Target, the HicB-like antitoxin domain-containing protein from Candidatus Roizmanbacteria (possibly a single domain of it): MKTIITNYQVIIKRDKRTGTDKSAYSSYVPELEISTDGETVEETITNTKKLIKFHLESLLDEGEDIPETTNESFIFDTQIKLQTNKPVRYA

Starting design, an 89-residue minibinder: MSLELILKDDDLDVVYITLTPNGRVTAFMKDDDGDIYLARFSLKTGKFKVAKFKKGDEEDDDDEPIEIAEEEKKEVLKKMIKAIKELLQ

Computed backbone of the complex, before any changes:
Amino acid sequence: MKTIITNYQVIIKRDKRTGTDKSAYSSYVPELEISTDGETVEETITNTKKLIKFHLESLLDEGEDIPETTNESFIFDTQIKLQTNKPVRYA
Amino acid sequence: MSLELILKDDDLDVVYITLTPNGRVTAFMKDDDGDIYLARFSLKTGKFKVAKFKKGDEEDDDDEPIEIAEEEKKEVLKKMIKAIKELLQ
């Protein structure tokens, strides 16, 4: 019996889907390529942790390697200059 | 690769589905009560597993999935297969 502690980055954003008001946030785990959603950030985090655990348990059951967390992630803001004579609308 | 595929059906929705290069599929699903289903299927072997959690369950180290009747597991699998077929068409 082993206890394994792993870490993965989770990206949470507001979900703008039309037609429902039950899910306001979504998550994406880039290292595992899995997603969840939730009505609050807290619910989304909880669902994401459950899905990560389920995914990793599945990999172990299948004899697959556990993807290692990366420590070399970079986040930067970039500025893009566009010249246009067309209407500009934001979603 | 993660794709948002919404299959609107009366009892169970596939919210997200991910197909990996090794022929495995993982899905995040919800029912009408907001309970969540985590499902995994092998395209190669046909092996299937599912875990259900109640909406609003708090995260806990001892948190265990809800037991699912075999008939319910078959319904989850049916929905997942349908979603996979639509993903691949």

The site combines a target strand, Glu33 to Gly38, with a helix that presents Asn47, Lys50, Leu51, Phe54 and His55 and leads to acidic Asp61, Glu62 and Glu64. The binder meets it mainly with its own strands, placing Tyr16, Thr18, Phe28 and Lys30 along the target strand and Leu38, Arg40 and Lys49 along the helix. Every structure and outcome here reflects a computed picture of the interface, and none comes from an experiment. Each variant is built on and compared with the baseline, the best design so far.

L38I+D63R is predicted to be very harmful. In the baseline, binder Leu38 rests against target Lys50, Leu51 and Phe54, and binder Asp63 forms a salt bridge with that same lysine. The variant cannot be placed reliably on the target. Isoleucine's branching near the backbone may fit poorly, or arginine may repel Lys50, but the two effects cannot be separated.

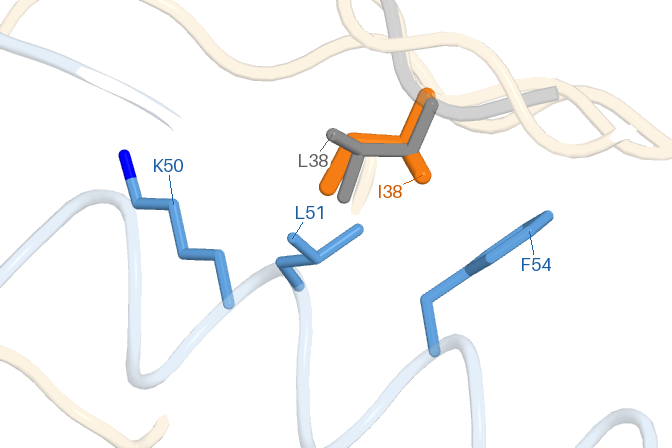
L38I, with the old side chain in gray, the new one in orange, and target Lys50, Leu51 and Phe54 in blue. These views use one predicted model apiece and draw its polar contacts as dashes; the text counts only contacts that most of the models share.

I6G+T26A is predicted to bind far worse. Binder Ile6 only grazes target Arg17, as binder Thr26 does target Leu51 and His55, yet the variant has no dependable docked position. Such light contacts do not explain so large a loss. Glycine could destabilize the binder's first helix, and alanine generally suits a strand less well than threonine.

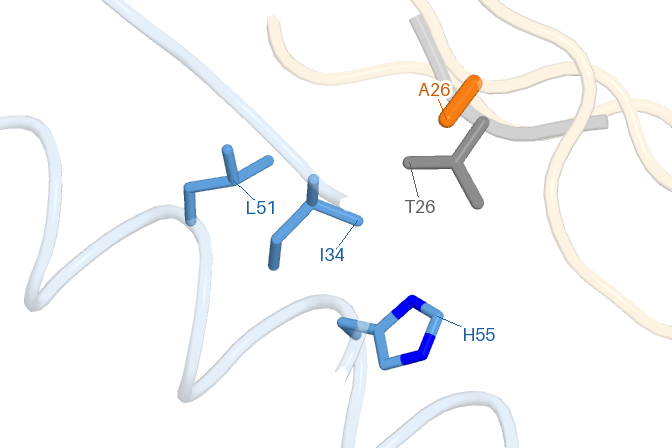
T26A beside target Ile34, Leu51 and His55.

With Y16N, predicted binding is sharply reduced. Tyr16, on the binder's first strand, hydrogen bonds to target Arg17 and lies against Ser35 and Thr36. With asparagine, no convincing complex forms. The short amide probably cannot replace the ring's reach or its broad contact with the target strand.

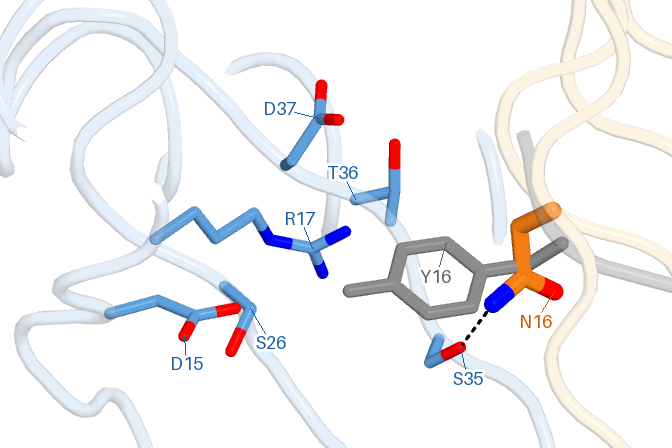
Y16N among target residues including Arg17, Ser35, Thr36 and Asp37.

E59P is predicted to be harmless, with no gain. Glu59 sits in a binder loop without a lasting partner, and proline only brushes target Glu42 and Thr46. The loop appears to accept both the lost charge and a stiffer backbone. The starting design remains the baseline.

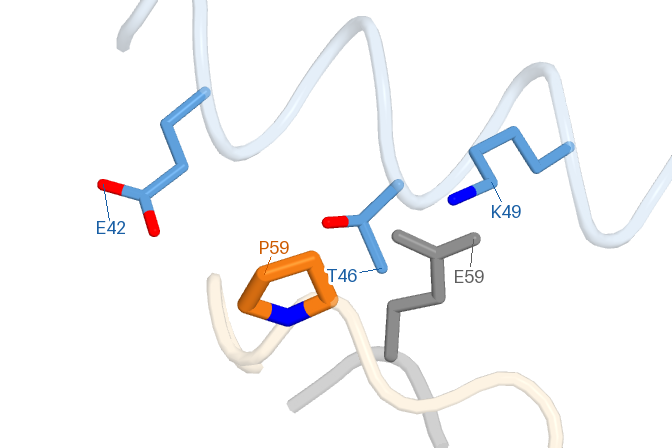
E59P near target Glu42, Thr46 and Lys49.

N22Y is computed to be unfavorable. The binder's loop residue Asn22 makes marginal contact with target Glu64, while tyrosine finds no consistent partner. That difference hardly accounts for the result. Asparagine may support a loop conformation that tyrosine adopts less easily.

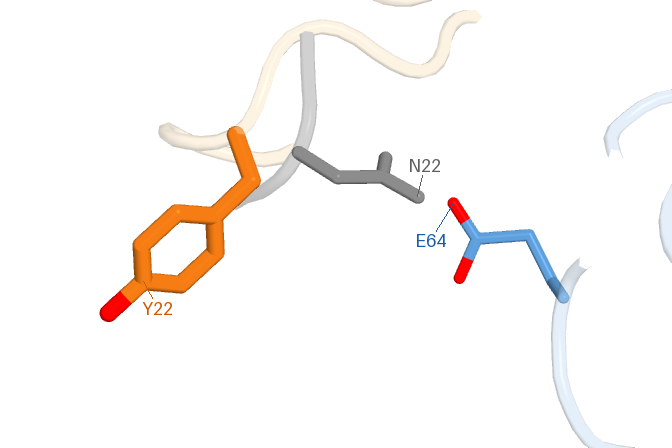
N22Y and target Glu64.

M1K+T18Y is predicted to be severely damaging. Both original binder residues engage target Glu33: Met1 through a backbone hydrogen bond, and Thr18 through packing and a hydrogen bond to the glutamate's backbone. The variant's placement is uncertain. A rigid ring at position 18 might crowd the target strand, although the new terminal lysine could also contribute.

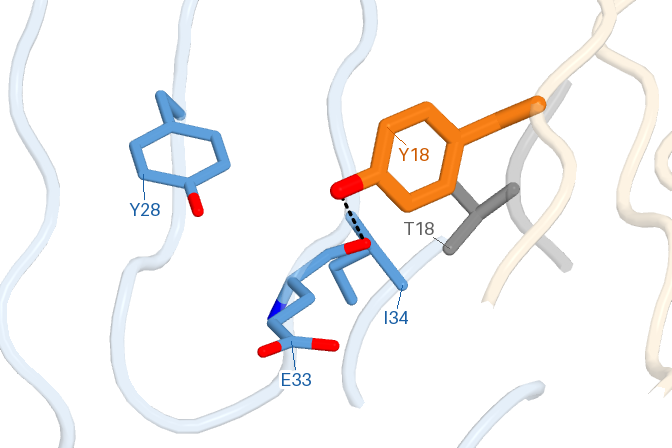
T18Y with target Tyr28, Glu33 and Ile34.

K30F is computed to be strongly unfavorable. From the binder's second strand, Lys30 hydrogen bonds to target Ser23 and forms a salt bridge with Asp37. Phenylalanine can do neither and leans on target Arg17 instead. Binder Thr18 and Phe28 also lose packing against target Glu33 and Asp37, respectively, while binder Thr26 picks up target Phe54. This spot seems to need a positively charged hydrogen bond donor.

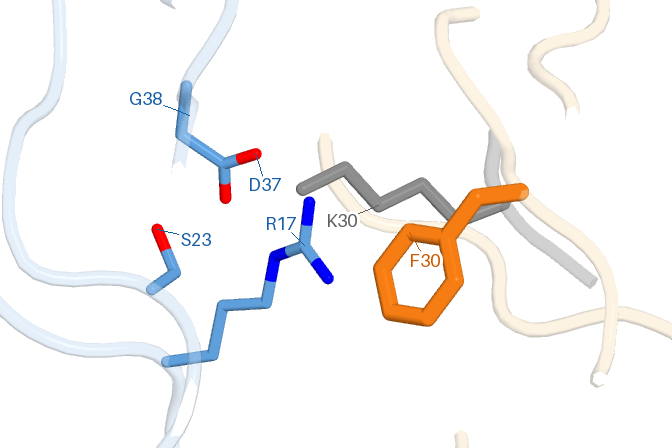
K30F with target Arg17, Ser23, Asp37 and Gly38.

R40Y+E59K is predicted to bind better and becomes the baseline. On the binder's third strand, Arg40 contacts target Phe54 and Ser58, hydrogen bonds to His55 and pairs with Glu62. Tyrosine gives up the His55 bond and the salt bridge but lies against Phe54, Ser58 and Glu62. Binder Thr26 gains packing with target Ile34 and Leu51, and binder Arg24 shifts from target Glu62 to Glu64. Position 59 has no stable contact before or after. The contacts suggest that the ring fits the helix more closely, but neither substitution is tested alone.

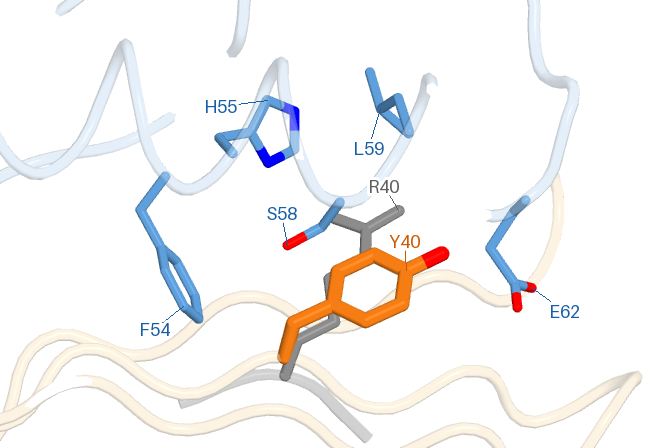
R40Y against target Phe54, His55, Ser58, Leu59 and Glu62.

E4R leaves predicted binding essentially unchanged. In the current baseline, Glu4 of the binder's first helix has no regular partner. Arginine forms a salt bridge with target Asp15 and touches Arg17, and binder Asp61 pairs with target Lys49. These charge pairs may only repay the cost of displacing water. The substitution is not kept.

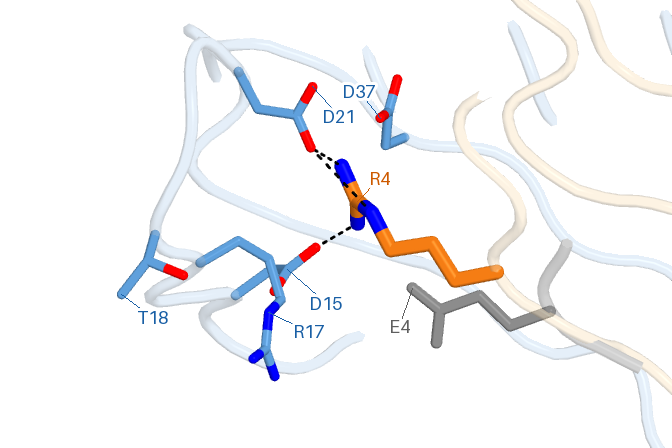
E4R near target residues including Asp15 and Arg17.

R24Q is predicted to be helpful and is carried forward. Arg24, on the binder's second strand, packs and forms a salt bridge with target Glu64. Glutamine keeps the packing and adds target Leu59. Around it, binder Lys44 pairs with target Glu64, binder Thr45 meets target Glu62, and binder Lys49 hydrogen bonds to target Ser58. Binder Thr26 and Ser42 lose their respective links to target Ile34 and Glu62. The shorter, neutral side chain plausibly lets its neighbors settle around the helix end.

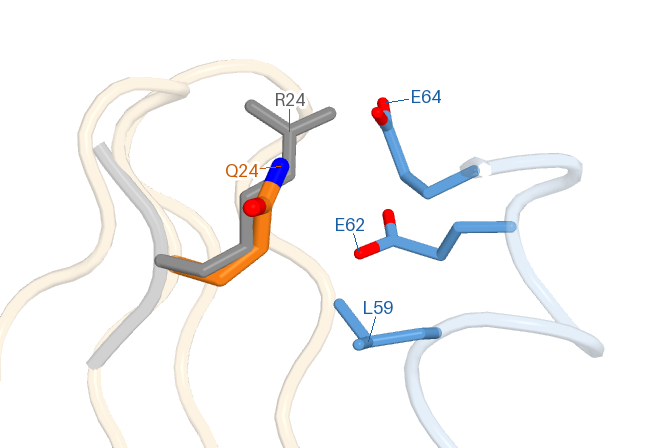
R24Q with target Leu59, Glu62 and Glu64.

K59F is predicted to be tolerated but no better, so the baseline stands. Binder Lys59 has no persistent contact, whereas phenylalanine lies against target Lys49, Lys50 and Lys53. Binder Lys55 gains a salt bridge to target Glu43 as binder Asp63 loses its bridge to target Lys50. The loop seems to exchange interactions of similar value.

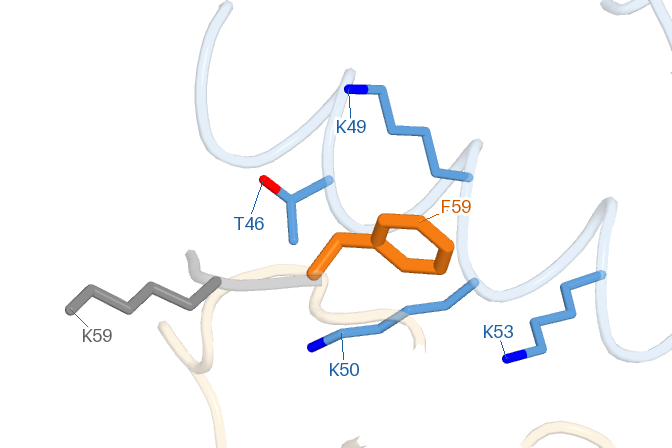
K59F beside target Thr46, Lys49, Lys50 and Lys53.

For G46K+K59F, predicted binding is about level with the baseline. Phe59 again meets the three target lysines, with the same exchange of salt bridges. Position 46, on the binder's fourth strand, does not engage the target as either glycine or lysine, which may be why the added charge makes little difference. Neither substitution is retained.

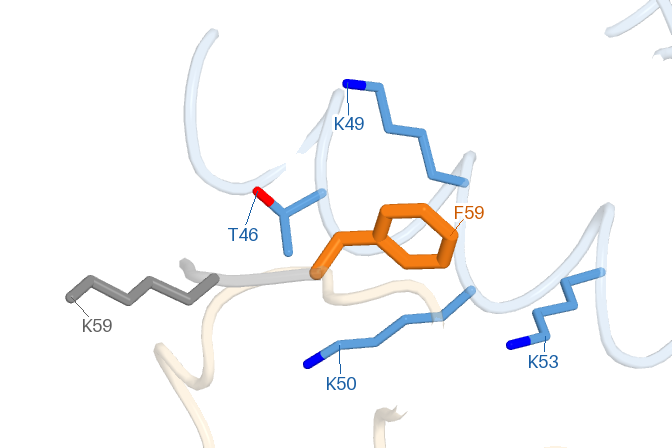
K59F in the G46K+K59F variant, with target Thr46, Lys49, Lys50 and Lys53.

V15H is computed to be neutral. Val15, on the binder's first strand, scarcely reaches target Asp37, while histidine packs against it and makes a hydrogen bond. Asp37 already pairs with binder Lys30, so another polar partner may add little. Valine stays.

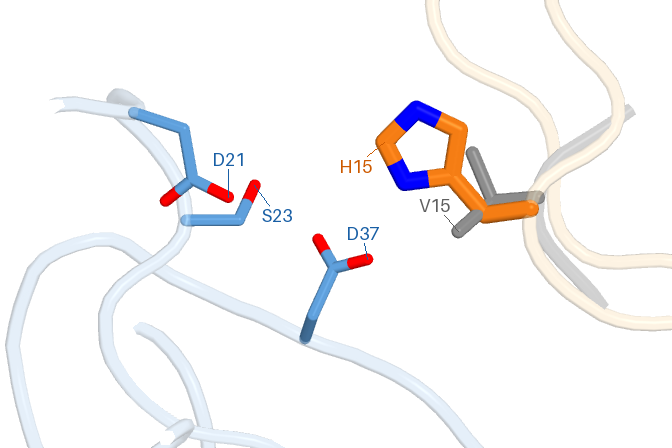
V15H near target Asp21, Ser23 and Asp37.

Q24R+F28L is predicted to be highly damaging. In the baseline, binder Gln24 contacts target Leu59 and Glu64, and binder Phe28 spans target Thr36, Asp37 and Asn47. The variant has no trustworthy binding mode. Because Arg24 is compatible with docking in the earlier baselines, F28L is the likelier cause of so large a loss. Leucine may lack the flat surface needed to cover both strand and helix.

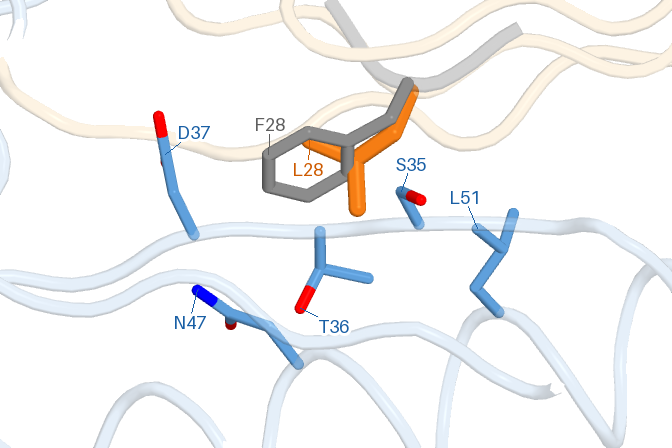
F28L, with the variant overlaid on the earlier design's pose, beside target Ser35, Thr36, Asp37, Asn47 and Leu51.

A51K+D57E is predicted to bind about as well as the baseline and is not adopted. On the binder's fourth strand, Lys51 preserves alanine's contact with target Phe54 and adds a salt bridge to target Glu57. Binder residue 57 skims target Thr46 and Lys50 with either acidic side chain. Restraining a flexible lysine may offset the value of the new pair.

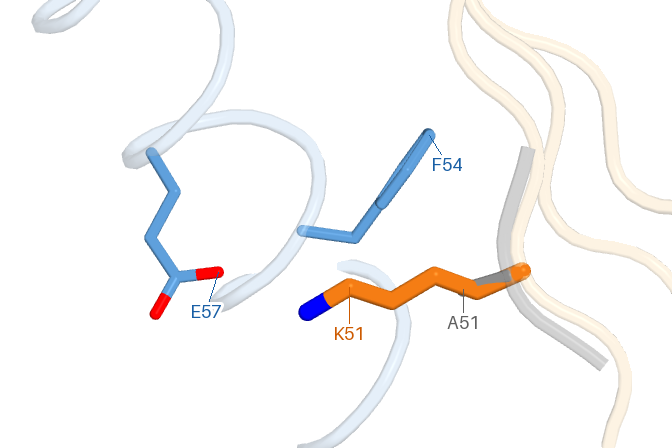
A51K with target Phe54 and Glu57.

S2V+K30R is predicted to be harmless, without displacing the baseline. Binder position 2 makes no sustained contact here as serine or valine. Arg30 retains the salt bridge to target Asp37 and replaces lysine's hydrogen bond to target Ser23 with one to the Asp37 backbone. Taken with K30F, this suggests that the charge pair matters more than the particular hydrogen bond.

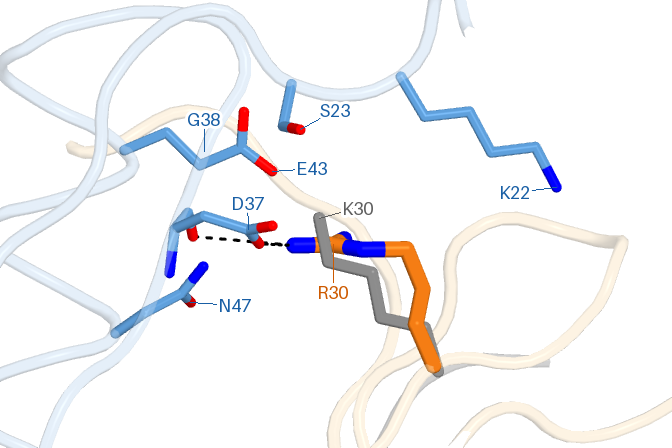
K30R among target residues including Ser23, Asp37 and Gly38.

With K30R+L38N, predicted binding is effectively unchanged, and the baseline holds. Binder Arg30 again bonds to target Asp37. Binder Asn38 keeps leucine's contacts with target Leu51 and Phe54 but loses Lys50. Meanwhile, binder Phe28 reaches target Leu51, and binder Ser42 regains its hydrogen bond to target Glu62. Position 38 evidently need not be hydrophobic in this setting, perhaps because asparagine branches at the same carbon as leucine.

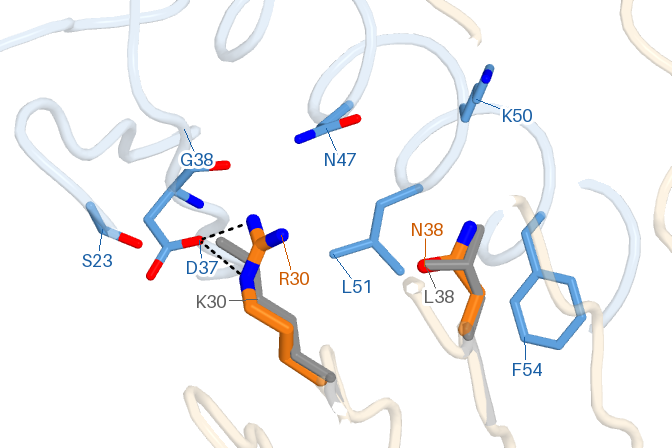
K30R+L38N with target residues including Asp37, Lys50, Leu51 and Phe54.

I6N is computed to be neither favorable nor unfavorable and is left out. Neither side chain at this binder helix position holds a target contact, though binder Tyr16 loses its packing against target Asp37. Isoleucine itself appears dispensable, which leaves open whether glycine or the loss of Thr26 lies behind the I6G+T26A result.

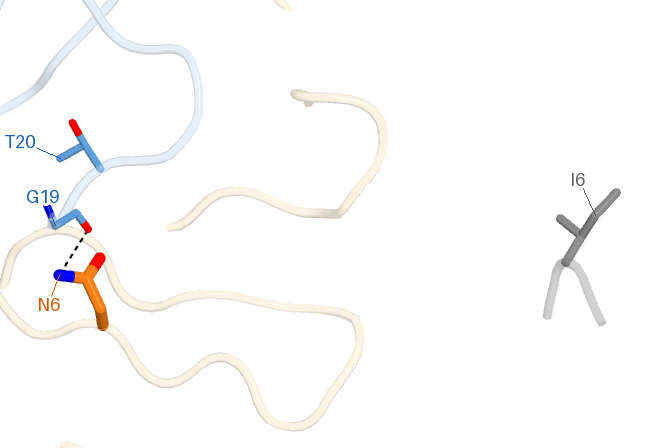
I6N, with the old binder overlaid on the new pose, near target Gly19 and Thr20.

V15H+T18K is predicted to be tolerated, with no advantage over the baseline. Binder His15 again packs and hydrogen bonds with target Asp37. Binder Lys18 keeps threonine's packing against target Glu33 and Ile34, trading the hydrogen bond to the Glu33 backbone for a salt bridge to its side chain. A long, flexible residue can apparently fit here, so size alone is unlikely to explain M1K+T18Y.

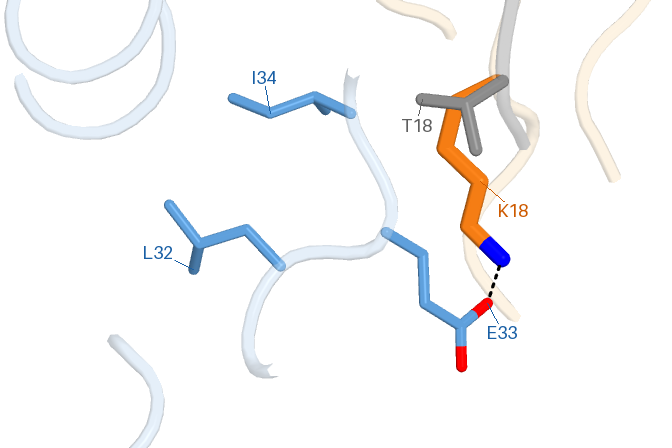
T18K beside target Leu32, Glu33 and Ile34.

The best design overall carries R24Q+R40Y+E59K. Its interface is modelled with confidence, and it is predicted to bind far better than the starting design.

Final sequence: MSLELILKDDDLDVVYITLTPNGQVTAFMKDDDGDIYLAYFSLKTGKFKVAKFKKGDEKDDDDEPIEIAEEEKKEVLKKMIKAIKELLQ

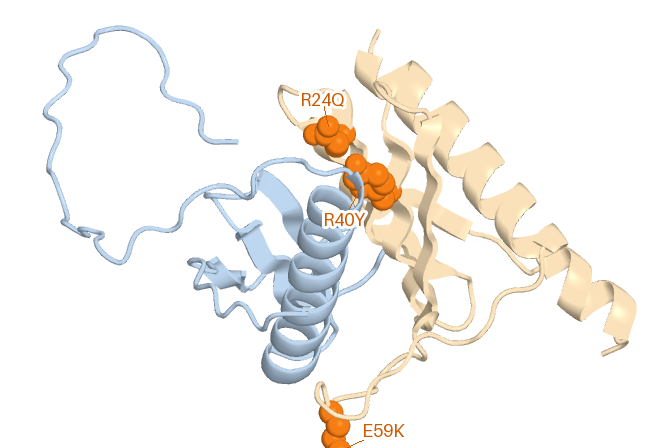
The whole final complex, with the target in pale blue, the binder in pale orange and the R24Q, R40Y and E59K side chains as orange spheres.

The predictions favor a binder whose strands cover both the target's strand and its helix. Along the strand, they favor aromatic side chains at binder positions 16 and 28, over target Ser35 to Asp37, and a positive residue at 30, lysine or arginine, to pair with target Asp37. Binder position 18 accepts threonine or lysine as a polar partner for target Glu33.

Along the helix, the preferred design has tyrosine at binder position 40, tested only alongside Lys59, against target Phe54, Ser58 and Glu62. Glutamine is favored over arginine at binder position 24, next to target Leu59 and Glu64. Binder Thr26 meets target Leu51 and His55, and binder position 38 covers target Leu51 and Phe54 as leucine or, alongside Arg30, asparagine. Binder Lys44 and Lys49 complement target Glu64 and Asp61.

The predictions argue against shrinking the binder's rings at 16 and 28, placing phenylalanine at 30, or putting tyrosine at 22. They also disfavor L38I+D63R, I6G+T26A and M1K+T18Y as pairs. Extra contacts from binder positions 4, 15, 51 and 59 are tolerated but bring no computed benefit.